# A minibinder against a serine/threonine protein kinase domain protein

The target was a serine/threonine protein kinase domain protein, represented by this sequence: MSMAYMRLSVADFYDLKKGKVLGRNYRVLEYLGSGWEGEVYKVEERKTGIIRAAKLFYHRKANGENPHIHYAKKLYKLRKCPIVIQYHFHDIIYLKKKKIDFLVSDFVDGEVLSSYIARQKGKRLLPFEALHLLYALTQGVEQIHFQGEYHGDIHSENIMVKKKGLGFEVHLIDLLHLGSPTKDKIQQDVYDLINIFYEMIGGATGYRYCNPHIKQFVLGRKHNLIREQFNTAGHLRLHLENIEWD

The starting binder had this sequence: MKRKKITNGEIFEIIRRVMKEAEYYGPEAERILEKMVEALDRGDIDAFYDYKDLHERVVERYKRR

All structures and binding effects described here were computed, and none was tested by experiment.

## The start of helix 1 and the target backbone

The mutant with N to G at position 8 and G to Y at position 9 was predicted to gain affinity, and it became the best design so far. At the start of binder helix 1, N8 had hydrogen-bonded to target W245 and the backbone of L240 while resting against E241, I243 and W245. Glycine kept only the backbone hydrogen bonds to E241 and I243. Binder Y9 preserved that position's backbone bond to E241 and added packing against the same residue. This mutant alone could not show which change mattered.

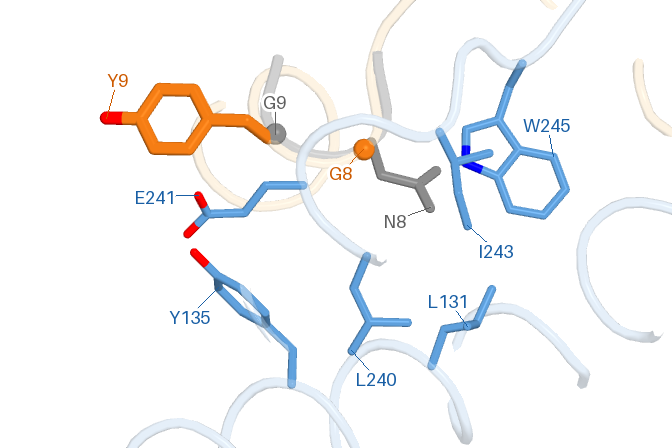
N to G at position 8 and G to Y at position 9 near target L240, E241, I243 and W245, with old side chains gray, new ones orange and target residues blue. The close-ups each come from a single predicted structure, whose polar contacts are dashed; some don't hold up in repeat predictions, and the text doesn't count them.

For R to K at position 3 with D to H at position 41, the predicted binding outlook was neutral, and neither change was kept. In the binder's N-terminal loop, R3 had hydrogen-bonded to the backbone of target D246, whereas lysine found no lasting partner. On helix 2, H41 lay against target P127, giving up the contact with L126 and the bond to the F128 backbone. New contacts from helix 1 to target K164 and L166 may have offset these losses.

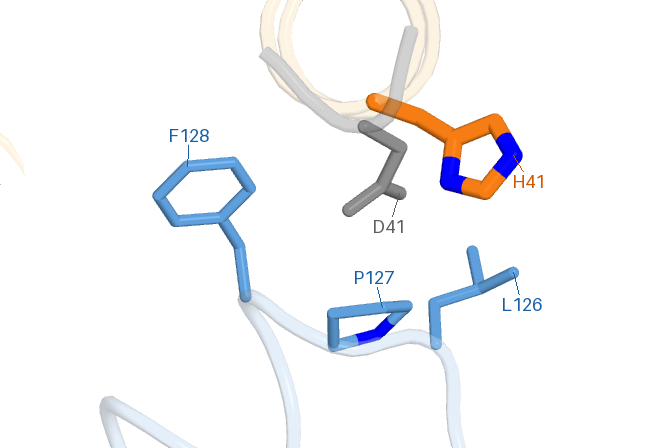
D to H at position 41 beside target L126, P127 and F128.

Next came K to L at position 5 with I to T at position 11, a pair that worsened modeled binding and was dropped. In the loop, L5 rested on target E244, which lysine had only grazed. On helix 1, I11 had sat against the aromatic rings of target F128 and W245, but threonine left both and merely brushed H132. Placing a smaller, polar side chain on this hydrophobic patch was the likelier cause, although it was not tested separately.

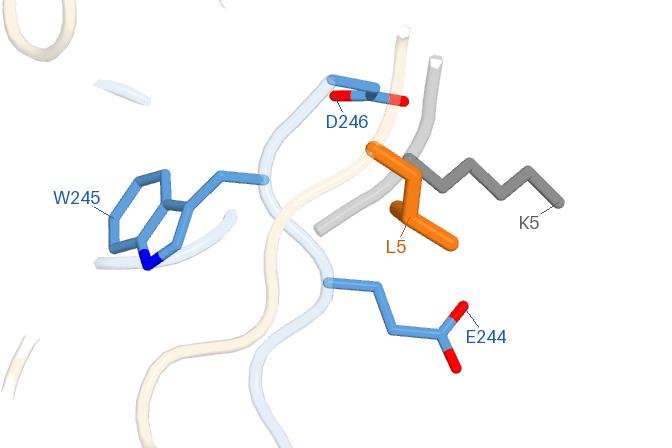
K to L at position 5 beside target E244, W245 and D246.

By prediction, Y to G at position 9 left the binder holding the target about as tightly, so tyrosine stayed. Glycine retained the backbone bond to target E241 without the ring's packing, and binder D41 lost its bond to the target F128 backbone. The ring thus appeared dispensable, which pointed to G8 as the main source of the earlier gain. Glycine may have let the two backbones meet with less crowding.

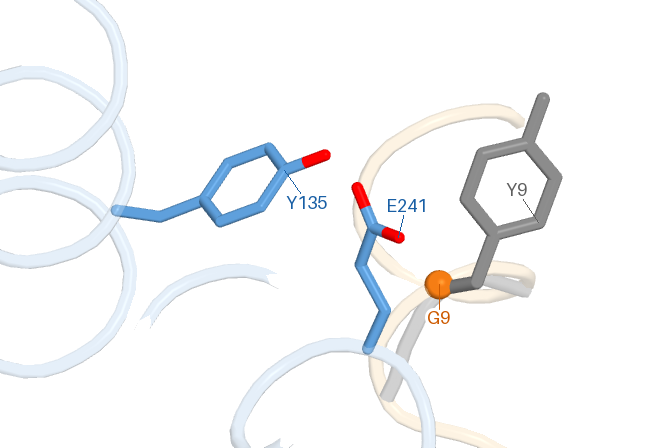
Y to G at position 9 beside target Y135 and E241.

## The N-terminal loop and the target's tail

As a result of I to M at position 6, predicted affinity rose, and this mutant became the best design so far. Both residues made the same backbone hydrogen bond to target W245, so their own contacts did not explain the gain. Elsewhere, binder K5 gained packing and a salt bridge with target D246, and binder L40 settled against W245. The unbranched methionine may have helped the loop lie along the target's acidic tail.

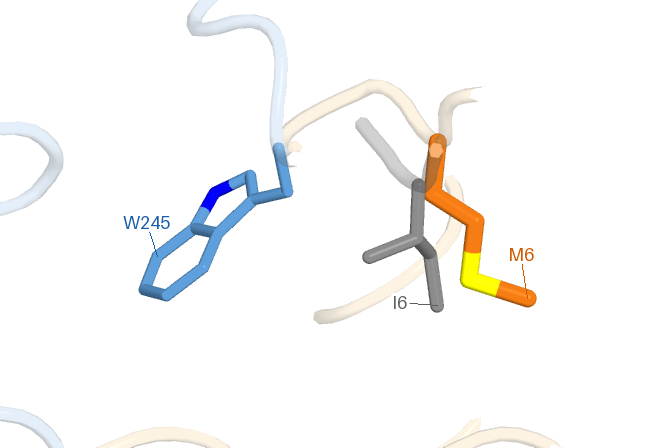
I to M at position 6 beside target W245.

With M to I at position 6, Y to G at position 9 and D to N at position 41 in place, the binder was predicted to roughly match the best design so far, which was retained. Positions 6 and 9 kept their backbone bonds, though packing on target E241, F128, L131 and H132 thinned. Binder N41 touched target L126 and hydrogen-bonded to the backbones of both F128 and E129, where aspartate had reached only F128. This fuller engagement may have compensated for losing methionine.

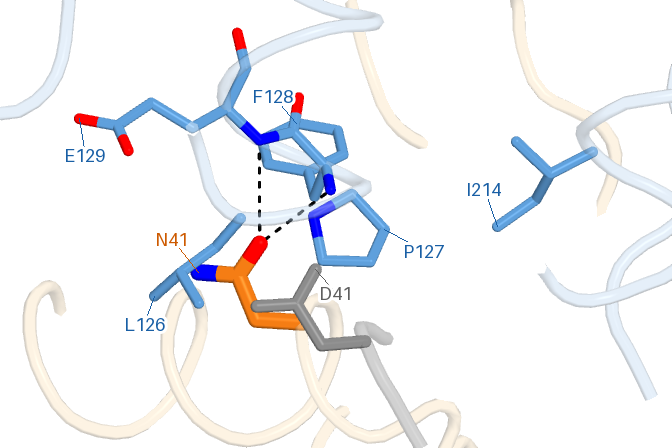
D to N at position 41 beside target L126, P127, F128 and E129.

The mutant with K to M at position 5, M to W at position 6 and I to V at position 11 was predicted to suffer a large loss of affinity and was discarded. It could not be placed reliably on the target, so its contacts were unknown. Possible causes included removing the charge that paired with target E244 and D246, crowding the loop with tryptophan, and shortening the side chain that covered target F128 and W245.

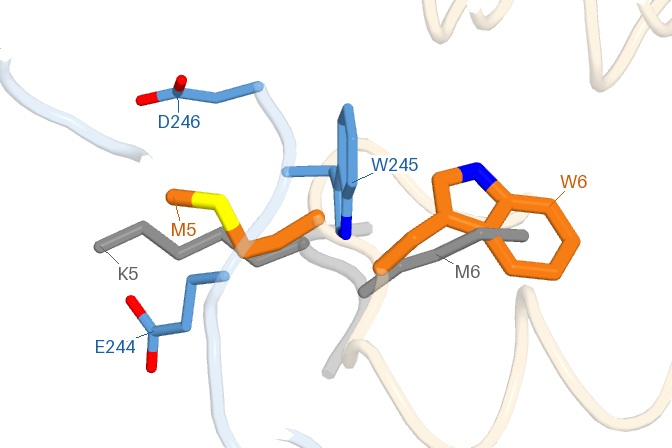
K to M at position 5 and M to W at position 6, with target E244, W245 and D246.

For K to L at position 5, M to P at position 6 and I to T at position 15, the computed binding outlook was negative, and the changes were dropped. Leucine lay against target W245 and D246 but could not replace lysine's salt bridges, while proline kept the backbone bond to W245. On helix 1, T15 left target F128 to touch L166 and hydrogen-bond to H132. Binder F12 also lost F128 and binder L40 lost W245, although D41 gained packing on F128. Lost charge pairing and poorer hydrophobic coverage could both have contributed.

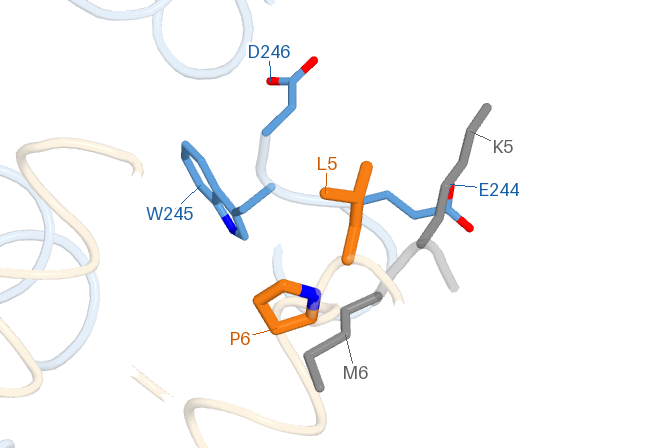
K to L at position 5 and M to P at position 6 beside target E244, W245 and D246.

## The helices facing target F128, H132 and W245

Next came M to I at position 19 with D to N at position 41, a pair that improved modeled binding and gave the best design so far. On helix 1, M19 had touched target H132, L166 and G167, while isoleucine touched only G167 in this model. Binder V37 also slipped off target F128. N41 again met target L126 and bonded to the backbones of F128 and E129. A neutral amide, able to donate and accept hydrogen bonds, plausibly suited the neighborhood of acidic E129 better than aspartate did, but I19 may have shared the credit.

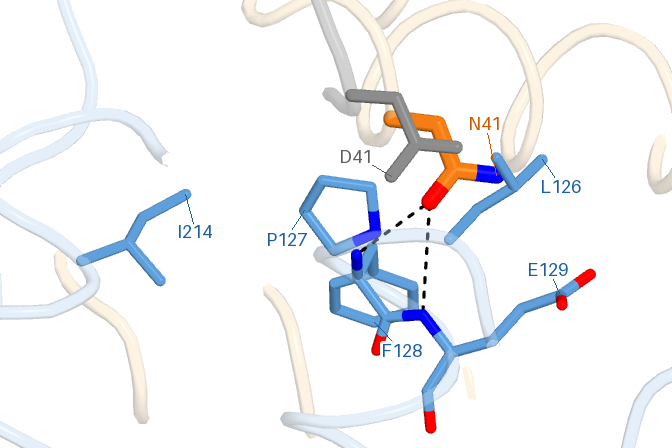
D to N at position 41 with target L126, F128, E129 and I214.

Together, E to I at position 23, E to R at position 34 and N to R at position 41 were predicted to leave the binder far less tightly bound, and none was kept. No trustworthy bound arrangement emerged. Previously, binder E23 had grazed target K164, E34 had rested on target L166, and N41 had held the target backbone. Arginine may have been too long for the asparagine's site, though the combined changes obscured the cause.

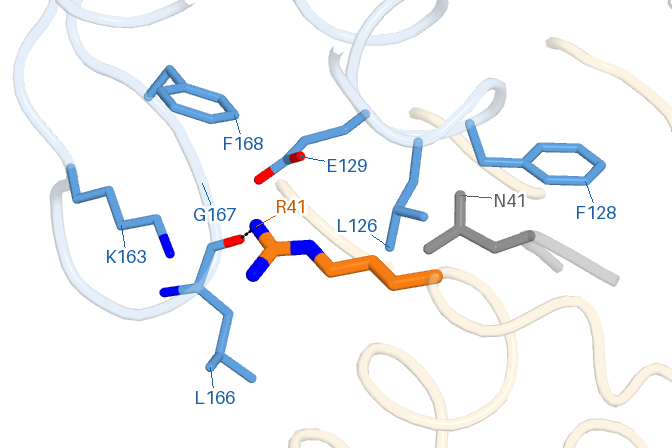
N to R at position 41 with target L126, F128, E129 and L166.

As a result of R to D at position 16, G to N at position 43 and I to L at position 45, computed affinity increased, and this mutant became the best design so far. On helix 1, R16 had lacked a stable partner, whereas the short aspartate hydrogen-bonded to target H132. In the loop after helix 2, N43 only skimmed target N211 and W245, much as glycine had skimmed D246. On helix 3, L45 covered target W245 and D246 as isoleucine had. The histidine bond was the most visible explanation, but no mutant isolated it.

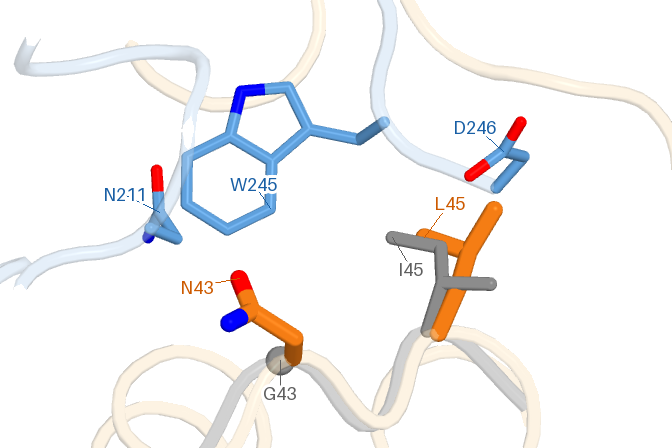
I to L at position 45 and G to N at position 43 near target N211, W245 and D246.

## The surfaces near target K164, L166 and N242

With E to R at position 34 in place, the binder was expected to bind about as well as the best design so far, and glutamate stayed. Both side chains leaned from helix 2 onto target L166, presumably through their nonpolar stems, making charge unimportant. This change alone was therefore unlikely to explain the earlier large loss.

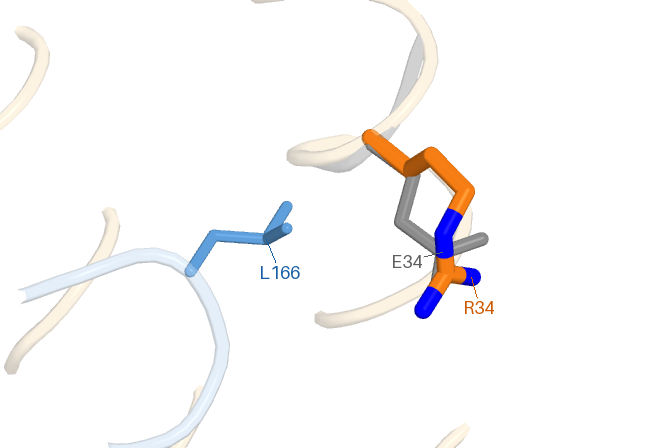
E to R at position 34 beside target L166.

The mutant with E to D at position 23 was predicted to keep about the same affinity and was not adopted. From helix 1, aspartate formed a salt bridge with target K164, which glutamate had scarcely reached. The cost of stripping water from both charges may have canceled their attraction.

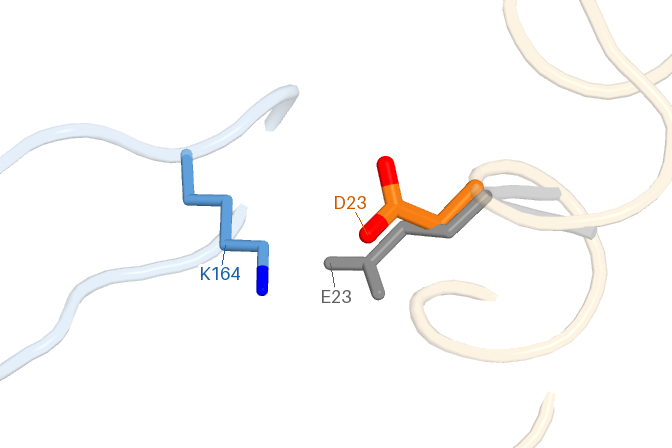
E to D at position 23 beside target K164.

For T to R at position 7, E to R at position 34 and V to I at position 37, the modeled binding outlook was neutral, and none was carried forward. In the loop, R7 replaced threonine's glancing contacts with a hydrogen bond to target N242, while binder K5 switched its salt bridge from target E244 to D246. R34 stayed on target L166, and I37 traded valine's packing on target E129 for faint contacts. These small exchanges apparently balanced out.

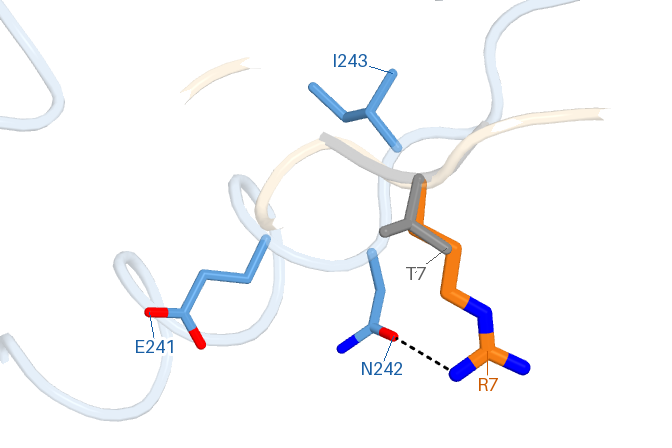
T to R at position 7 beside target E241, N242 and I243.

Next came V to I at position 37 alone, which left predicted binding essentially unchanged, so valine remained. The larger side chain on helix 2 lost its packing on target E129 and only brushed F128 and L166, while binder E34 came away from L166. The extra carbon seemed to find no pocket to fill.

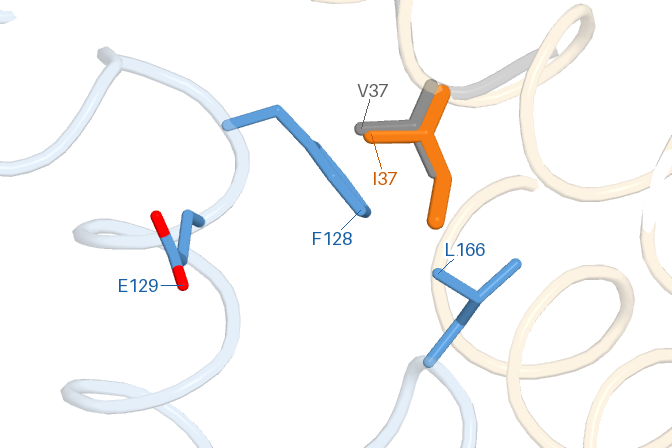
V to I at position 37 beside target F128, E129 and L166.

## The interface as a whole

The best design overall carried M6, G8, Y9, D16, I19, N41, N43 and L45 as its changes. It was predicted to bind far better than the starting design, with a confidently modeled interface.

Its sequence was: MKRKKMTGYEIFEIIDRVIKEAEYYGPEAERILEKMVEALNRNDLDAFYDYKDLHERVVERYKRR

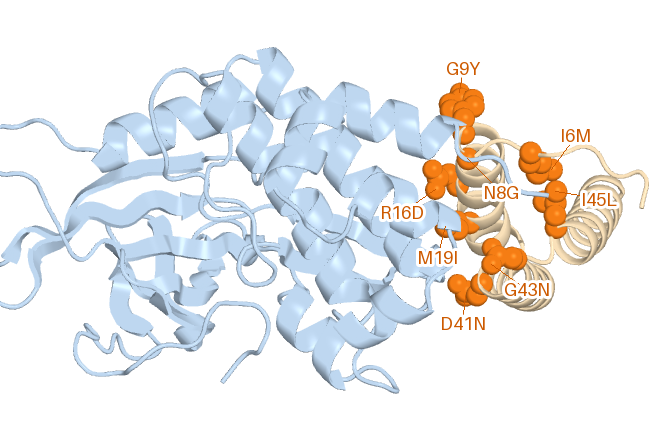
The final complex, with the target pale blue, the binder pale orange and the side chains that differ from the start as orange spheres.

The predictions favored hydrophobic coverage of target F128 and W245, shared among binder I11, F12, I15, L40 and L45, with I19 and L33 against target L166. They also favored backbone pairing with the target's tail through binder positions 6, 8 and 9, with flexible methionine at 6 and, apparently, glycine at 8. The preferred designs had lysine at 5 beside the acidic tail, aspartate at 16 facing target H132, and asparagine at 41 against the target F128 backbone.

They disfavored combinations that removed the charge at position 5 while shrinking the isoleucine at 11 or 15, as well as the one containing isoleucine at 23 and arginine at 41. Extra polar contacts from positions 7 and 23, reversed charge at 34 and more bulk at 37 brought no predicted advantage.